# Designing a minibinder against a bacterial BolA family transcriptional regulator

The binder covers a continuous patch on one face of the target. One side of the patch is a helix carrying arginine, glutamine and tyrosine side chains; the other is the exposed edge of a β-strand, with histidines from a neighboring strand, helix and loop close by. The target is a BolA family transcriptional regulator from bacteria, and the sequence used may be one domain of it. The binder is an 82-residue minibinder. Nothing here has been checked at the bench: every structure and every effect is a model's prediction.

Target sequence: MTEHKTQLSRASRIETQLRELFSPVHFVLTDQSSQHAGHAGARPGGETHYHLSMHAAAFQGLSRVARQRLVYDALREEFDTGLHALTLDLKEAAGA

Starting binder sequence: QEPLSPEEKERAARKVIEYGKRILKRLYGKSDPIEVVPSDFAWPDDPSNAVASVSFRLISSSGKVRPVDLILGEEFVRSILQ

Predicted structure:
Amino acid sequence: MTEHKTQLSRASRIETQLRELFSPVHFVLTDQSSQHAGHAGARPGGETHYHLSMHAAAFQGLSRVARQRLVYDALREEFDTGLHALTLDLKEAAGA
Amino acid sequence: QEPLSPEEKERAARKVIEYGKRILKRLYGKSDPIEVVPSDFAWPDDPSNAVASVSFRLISSSGKVRPVDLILGEEFVRSILQ
Repeated sequence: MTEHKTQLSRASRIETQLRELFSPVHFVLTDQSSQHAGHAGARPGGETHYHLSMHAAAFQGLSRVARQRLVYDALREEFDTGLHALTLDLKEAAGA
Repeated sequence: QEPLSPEEKERAARKVIEYGKRILKRLYGKSDPIEVVPSDFAWPDDPSNAVASVSFRLISSSGKVRPVDLILGEEFVRSILQ
């Protein structure tokens, strides 16, 4: 029996955390790290820049700033350990 | 770390806005050109929320508007000023 050791990517950690916390009806996370050629973001392996599109009932009634803060608070450790930039398209759940 | 000067903050804001325009045009403007318009920019006032924040409005050719936000860690903002 061969055990595969897979380091959890930042994308996998973010997806796990956000799905657990928000149970989103729509979730797309895109690694945008290669878009920073020629600056500090040009690193082997990337994992520094992402775009998140997420629709969740938890956002109902919240301002865009309040939604942003919920996501930031959930991902604080990622920002502390190398997440540089995150673009956010956060919507309430519009019908299933 | 030392606070960014007003000049450094202004320069960083311009760079952050250009970054956001590039990324969002690539994500959303592939087959239909969009205009990316910044609307709000905030520097953190609270150490526990040490990120810069920019709001953008993405305007399609048909005039539809999609709001998208960008948040950045302070260390990354400082690095793009170098």

In the starting model, the binder's third strand pairs with the target's edge strand through backbone hydrogen bonds from Asp69 and Ile71 to target Leu88 and Leu86. Asp69 also forms a salt bridge with target Arg64. Ile71 sits among target Gln68, Tyr72, Phe79, Leu86 and Leu88. The binder's first helix lies over target Gln32, Gln35, His36, His49 and His51, and Phe76 on its second helix meets target His49 and His84.

Each candidate below changes one or two binder residues and is compared with the running best, which at first is the starting design.

## 1. V51I and I71Y

This candidate carries V51I in a loop and I71Y in the third strand. It underperforms the starting design by a wide margin in silico, and neither mutation is kept. Val51 touches target Tyr72, while Ile71 fills the nonpolar pocket described above. The model gives no trustworthy placement for the variant, so its new contacts cannot be read. Tyrosine is bulkier and more polar than isoleucine, which may suit that pocket poorly, but the two mutations are not separated.

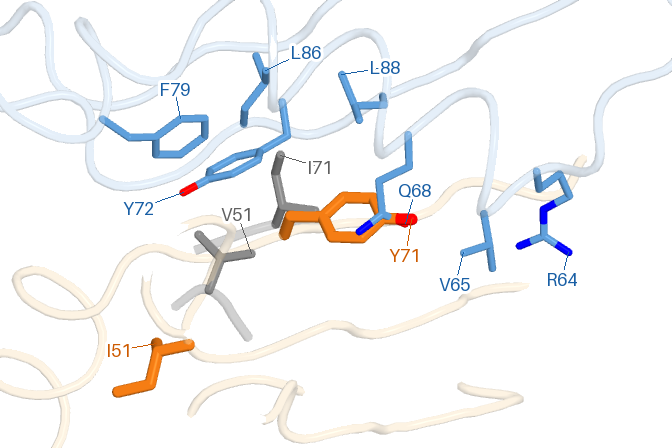
I71Y and V51I laid onto the earlier design's pose, with old side chains in gray, new ones in orange, and target residues including Gln68, Tyr72, Phe79 and Leu86 in blue. In every panel, a dashed line is a polar contact in that particular model; the discussion ignores those that don't recur across predictions.

## 2. I23Y and S53G

I23Y lies on the first helix and S53G on the second strand. Together they are predicted to boost binding, and both carry forward. Ile23 rests against target Gln32 and Gln35; Tyr23 instead meets target His36, His49 and Thr87. An aromatic side chain plausibly suits this histidine-rich spot better. Ser53 gives up its hydrogen bond to target Gln68 on becoming glycine, so that contact seems dispensable in this pairing. How much each mutation contributes is unknown.

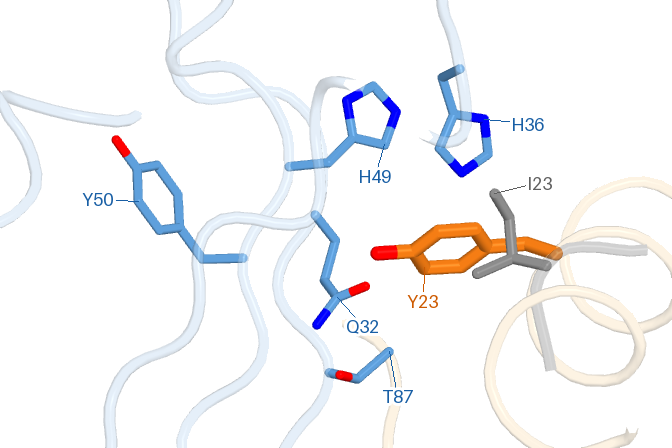
I23Y, with the old binder laid onto the new pose, beside target residues Gln32, His36, His49 and Thr87.

## 3. N49Y and D69I

N49Y changes a loop residue and D69I a residue of the third strand. Computed binding goes down, and the running best stands. Tyr49 still touches target Tyr72 and adds a hydrogen bond to target Asp73. Ile69 keeps its backbone pairing with target Leu88 but loses the salt bridge with target Arg64 and the hydrogen bond to target Gln68. The lost charge pairing may contribute, though this candidate alone cannot assign the blame.

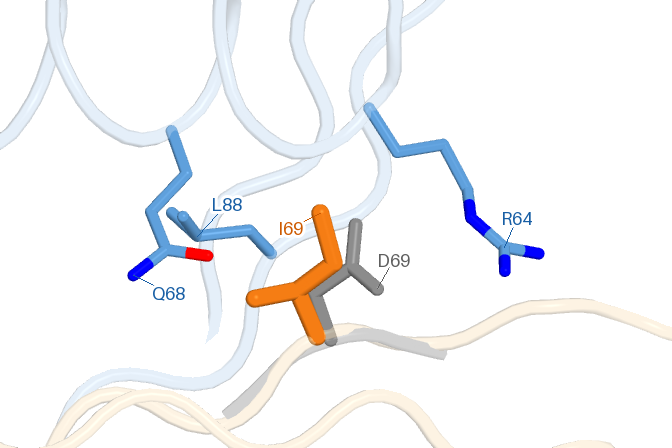
D69I in the third binder strand, with target residues Arg64, Gln68 and Leu88.

## 4. L72H and F76I

L72H sits near the end of the third strand, F76I on the second helix. The candidate performs on a par with the running best in silico, so neither mutation is adopted. Leu72 touches target Ala85, whereas His72 makes only slight contact with target His84. Residue 76 stays against target His84 as phenylalanine or isoleucine, both nonpolar. This edge of the interface appears tolerant, although two opposing effects could also cancel.

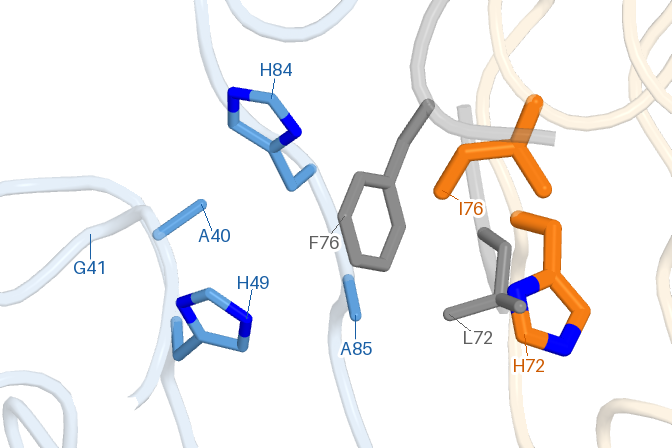
F76I and L72H near target residues His49, His84 and Ala85.

## 5. D69I

Here D69I stands alone. It is predicted to diminish binding and is not kept. As before, Ile69 touches target Arg64, Gln68 and Leu88 and keeps the backbone pairing with Leu88, yet its side chain can no longer form the salt bridge or the hydrogen bond. With no second mutation to share the blame, the drop traces to this position. The likely reason is that a nonpolar side chain cannot answer the positive charge of target Arg64.

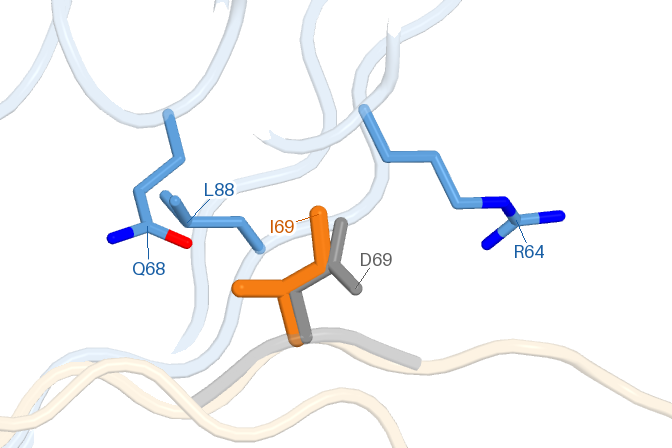
D69I as a single mutation, with target residues Arg64, Gln68 and Leu88.

## 6. R26P and V68Y

R26P is on the first helix and V68Y on the third strand. Computed binding stays level, and the running best is unchanged. Arg26 hydrogen-bonds to the backbone of target Gln35; Pro26 has no lasting contact with the target. Val68 grazes target Thr87 and Leu88, while Tyr68 settles against target His51. Binder Asn49 and Val51 also lose their contact with target Tyr72, as binder Phe41 gains one. These exchanges may offset each other, but the contacts do not settle it.

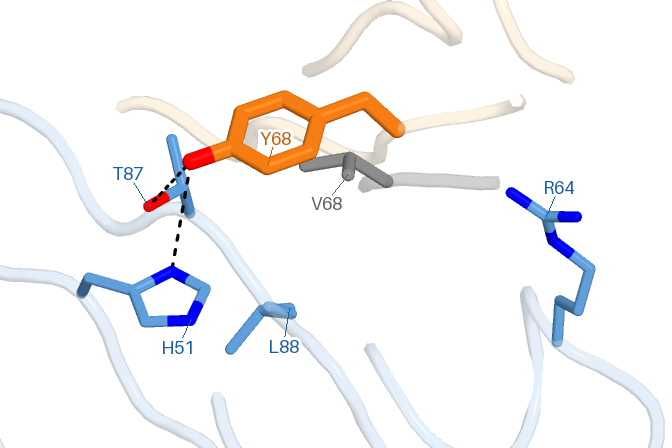
V68Y in the third binder strand, with target residues His51, Arg64, Thr87 and Leu88.

## 7. E10A and F76M

E10A is on the first helix, away from the target, and F76M on the second. The candidate outperforms the running best in silico, and both mutations carry forward. Residue 10 has no lasting target contact before or after. Met76, like Phe76, rests against target His84. Elsewhere, Ser55 gains a hydrogen bond to target Gln68, and the backbones of Phe56 and Val68 gain hydrogen bonds to target Arg64. Those added contacts may help, but which mutation brings them about is unclear.

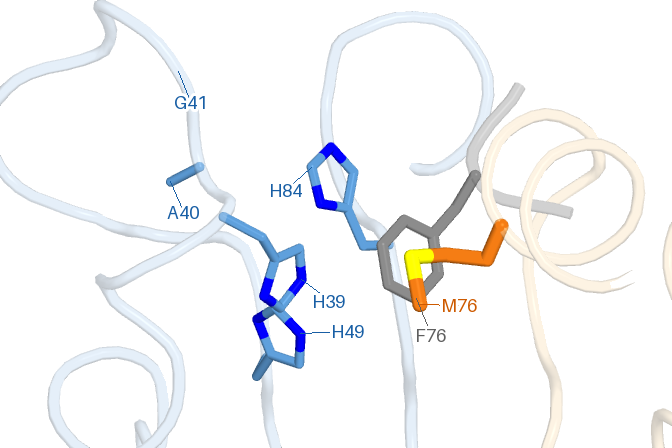
F76M on the second binder helix, near target residues His39, His49 and His84.

## 8. Y23F and R57K

Y23F removes a hydroxyl group on the first helix; R57K swaps one positive residue for another on the second strand. The pair underperforms by a wide margin in silico and is rejected. Phe23 keeps its contacts with target His36, His49 and Thr87, losing only that with Ala85. Arg57 merely grazes target Arg64, and Lys57 does not reach it steadily. Binder Arg66 also loses a salt bridge with target Asp89. Such modest changes do not readily explain so large a drop.

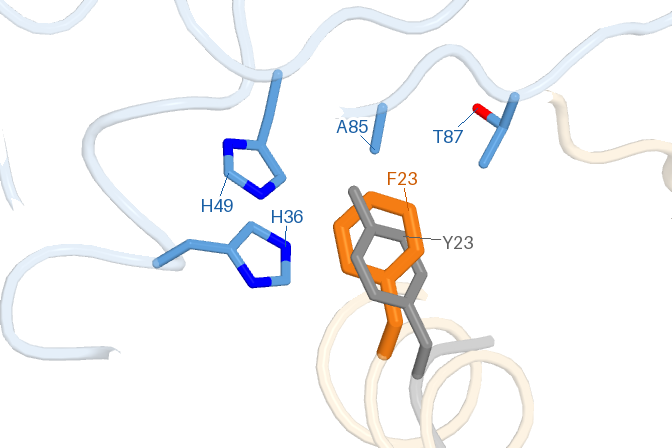
Y23F on the first binder helix, with target residues His36, His49, Ala85 and Thr87.

## 9. Y23R and R26M

Both mutations, Y23R and R26M, fall on the first helix. The candidate comes out level with the running best in silico, and neither is adopted. Arg23 retains only the contact with target His49, and Met26 loses the hydrogen bond to the backbone of target Gln35. Binder Tyr19 gains a hydrogen bond to target His49, which may compensate in part. An aromatic ring at position 23 is therefore not strictly required by the model.

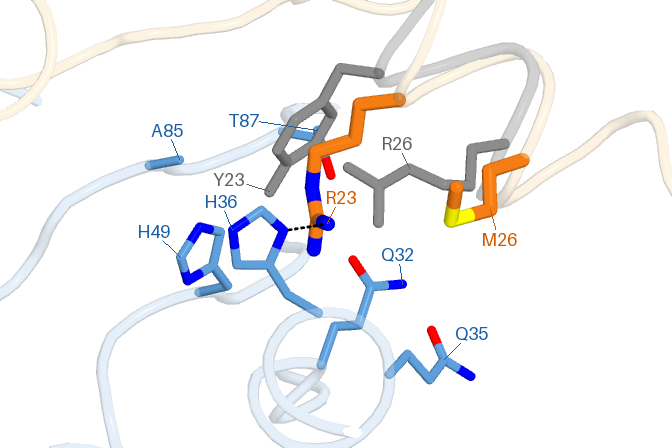
Y23R and R26M on the first binder helix, with target residues Gln35, His36, His49 and Thr87.

## 10. P44L

P44L is a single mutation in the loop after the first strand. It is predicted to boost binding strongly, and it carries forward. Pro44 has no lasting target contact. Leu44 reaches target Gln68, Arg69 and Tyr72, and its backbone hydrogen-bonds to Arg69. Binder Asp45 next door also comes to rest against target Tyr72. Leucine's larger nonpolar side chain probably fills space along the target helix that proline left empty.

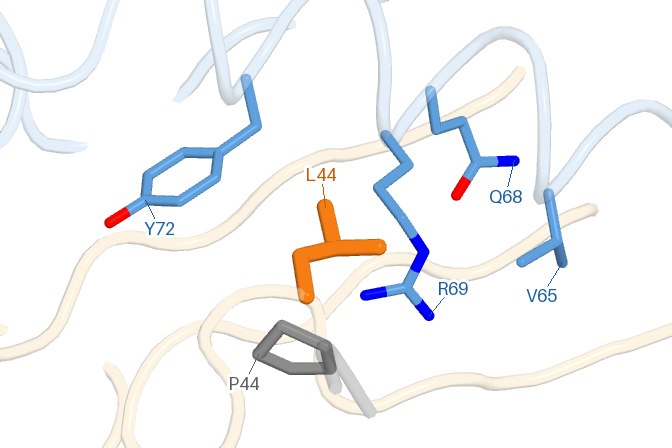
P44L in the binder loop, with target residues Val65, Gln68, Arg69 and Tyr72.

## 11. F56W

F56W enlarges an aromatic residue on the second strand. Computed binding holds steady, and the mutation is not adopted. Residue 56 meets target Arg64 through a backbone hydrogen bond, which either side chain leaves intact. That probably explains the tolerance. Binder Asp45 gains a hydrogen bond to target Tyr72 and a salt bridge with target Arg76, with no visible benefit.

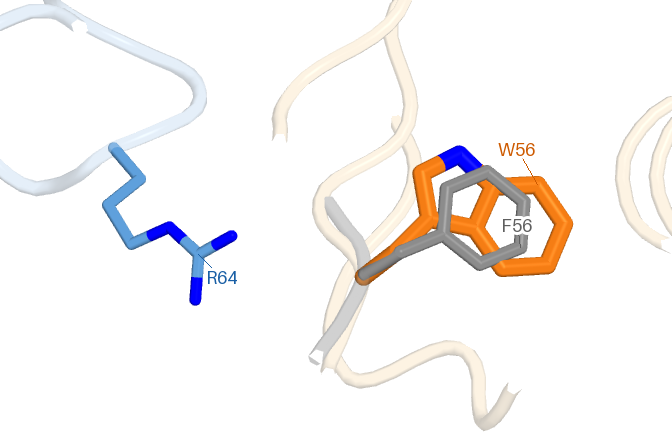
F56W on the second binder strand, beside target residue Arg64.

## 12. Y28I and D69M

Y28I is on the first helix and D69M on the third strand. The candidate is predicted to diminish binding, so the running best stays. Tyr28 hydrogen-bonds to target His51 and Thr87; Ile28 has no lasting contact. Met69 still touches target Arg64, Gln68 and Leu88, and adds Leu90, but it loses the salt bridge with Arg64. Losing the charge at 69 fits the earlier result for isoleucine there, while the share due to Y28I remains open.

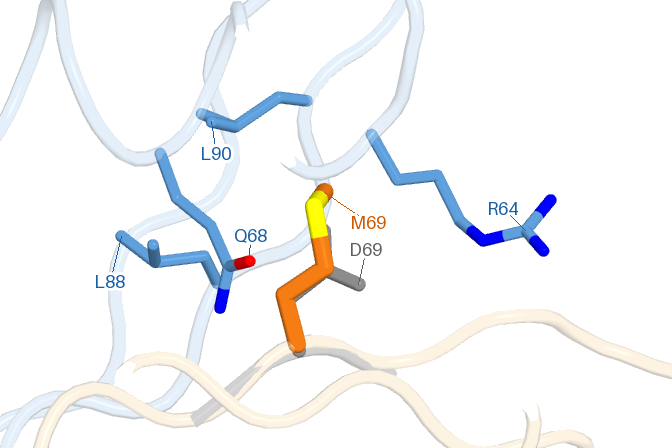
D69M in the third binder strand, with target residues Arg64, Gln68, Leu88 and Leu90.

## 13. L44P and S55L

L44P restores the original loop proline, and S55L puts a larger nonpolar residue on the second strand. Computed binding goes down sharply, and neither mutation is kept. Pro44 again lacks the contacts Leu44 makes with target Gln68, Arg69 and Tyr72. Leu55 touches target Arg64 and Val65 but loses serine's hydrogen bond to Gln68. The loss of Leu44 probably matters, given the gain when it arrived alone; the cost of S55L cannot be isolated.

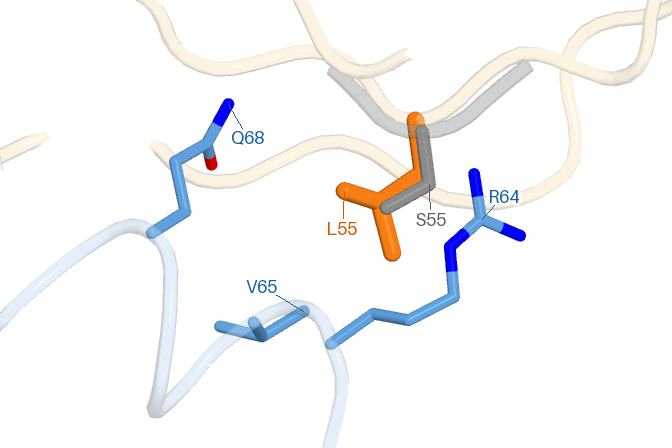
S55L on the second binder strand, with target residues Arg64, Val65 and Gln68.

## 14. S39D and L44F

S39D adds a negative charge on the first strand, and L44F changes the loop leucine to phenylalanine. In silico the candidate neither gains nor loses, and the running best remains. Asp39 forms a new salt bridge with target Arg64. Phe44 keeps the contacts with target Gln68, Arg69 and Tyr72 but loses the backbone hydrogen bond to Arg69. A large nonpolar side chain of either shape seems acceptable here.

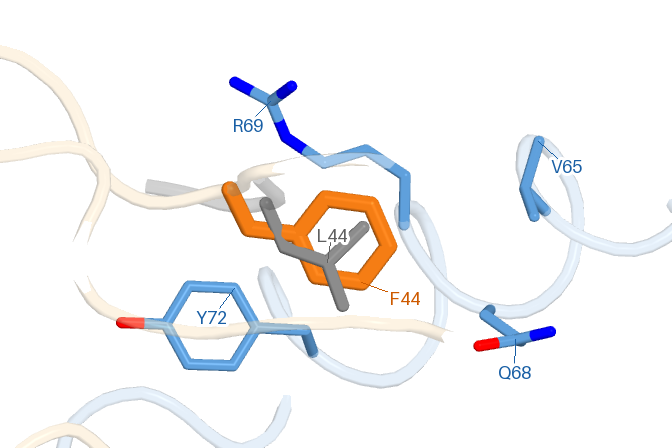
L44F in the binder loop, with target residues Val65, Gln68, Arg69 and Tyr72.

## 15. Y28F and R66H

Y28F removes a hydroxyl group on the first helix, and R66H alters the start of the third strand. Computed binding is essentially unchanged, so neither mutation is adopted. Phe28 only brushes target His51 and Thr87, without tyrosine's hydrogen bonds. Arg66 has slight contact with His51 and Asp89, and His66 has none that lasts. The model appears to give these polar contacts little weight.

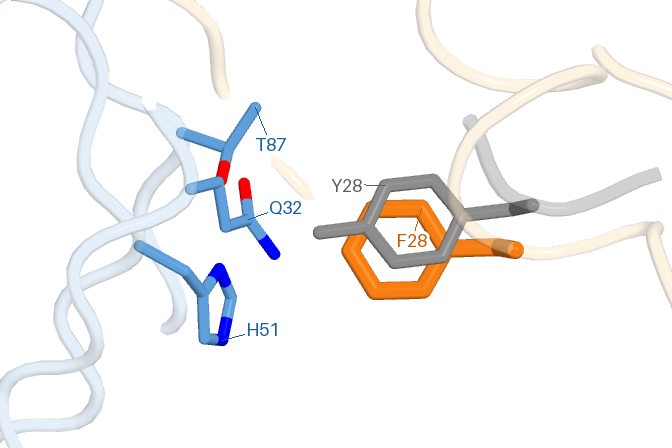
Y28F on the first binder helix, with target residues Gln32, His51 and Thr87.

## 16. V54L and D69V

V54L is on the second strand and D69V on the third. The candidate underperforms by a wide margin in silico and is rejected. Leu54 keeps the backbone hydrogen bond to target Gln68. Val69 keeps its contacts with target Arg64, Gln68 and Leu88 and its backbone pairing, but not the salt bridge. The missing charge again offers a likely partial reason; whether V54L deepens the loss is unknown.

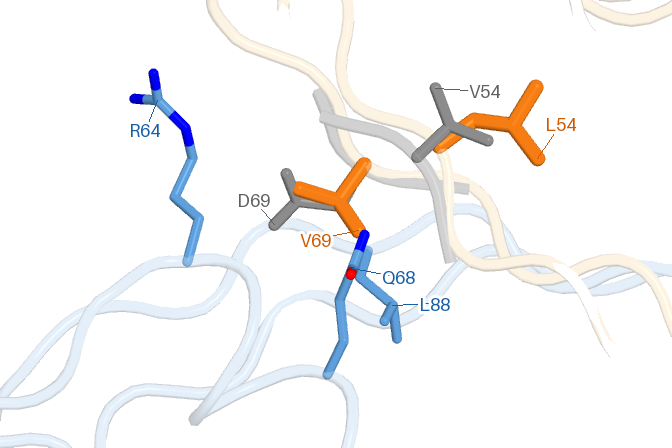
D69V and V54L on neighboring binder strands, with target residues Arg64, Gln68 and Leu88.

## 17. E75S

E75S replaces a charged residue on the second helix with a small polar one. The candidate ties with the running best in silico and is not adopted. Glu75 forms a salt bridge with target Arg43 and a hydrogen bond to target His84, while Ser75 only skims His84. This charge pairing apparently adds little to the prediction, unlike the one at Asp69.

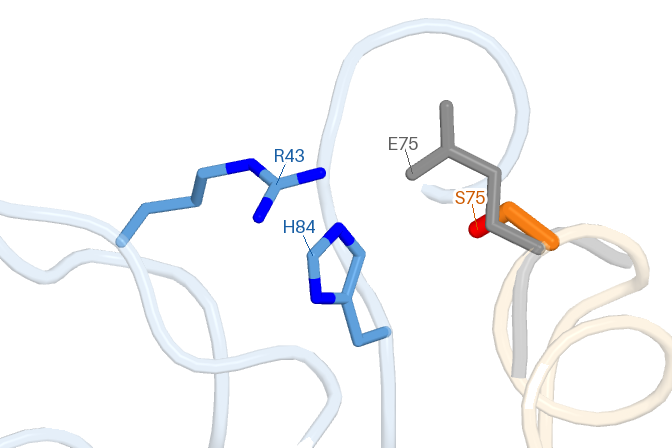
E75S on the second binder helix, with target residues Arg43 and His84.

## The final design

The best design overall is the candidate that introduced P44L. It combines I23Y, S53G, E10A, F76M and P44L, and is predicted to bind far better than the starting design.

Final binder sequence: QEPLSPEEKARAARKVIEYGKRYLKRLYGKSDPIEVVPSDFAWLDDPSNAVAGVSFRLISSSGKVRPVDLILGEEMVRSILQ

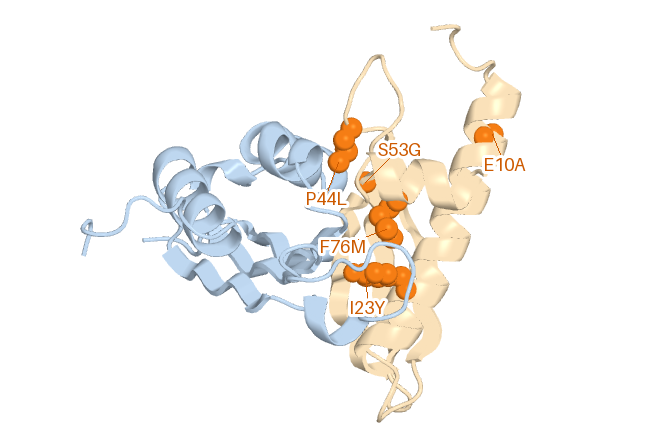
The whole final complex, with the target in pale blue, the binder in pale orange, and side chains that differ from the start shown as orange spheres.

## What this target wants from a binder

The predictions favor a negative charge at binder position 69, facing target Arg64. Isoleucine lowers computed binding on its own, and methionine and valine do so in company, even though all three keep the backbone pairing with Leu88. Touching Arg64 is not enough; the side chain should answer its charge. Extra charge pairs are no sure gain, as S39D and E75S show.

Position 44 wants a large nonpolar side chain against target Gln68, Arg69 and Tyr72. Leucine has the clearest support, phenylalanine looks comparable alongside S39D, and proline is best avoided.

At position 23, tyrosine is a sound choice near target His36 and His49. Arginine holds level alongside R26M, while phenylalanine appears only in a poor pair, so the rule there is unsettled. Position 76 accepts nonpolar side chains against target His84, with methionine in the final design.

Ile71 is worth keeping among target Tyr72, Phe79 and Leu88, and Ser55 beside Gln68, although the evidence against replacing either comes from paired mutations. Positions 26, 28, 56 and 75 look more forgiving, with the caution that Y28I has been seen only alongside a harmful change at 69.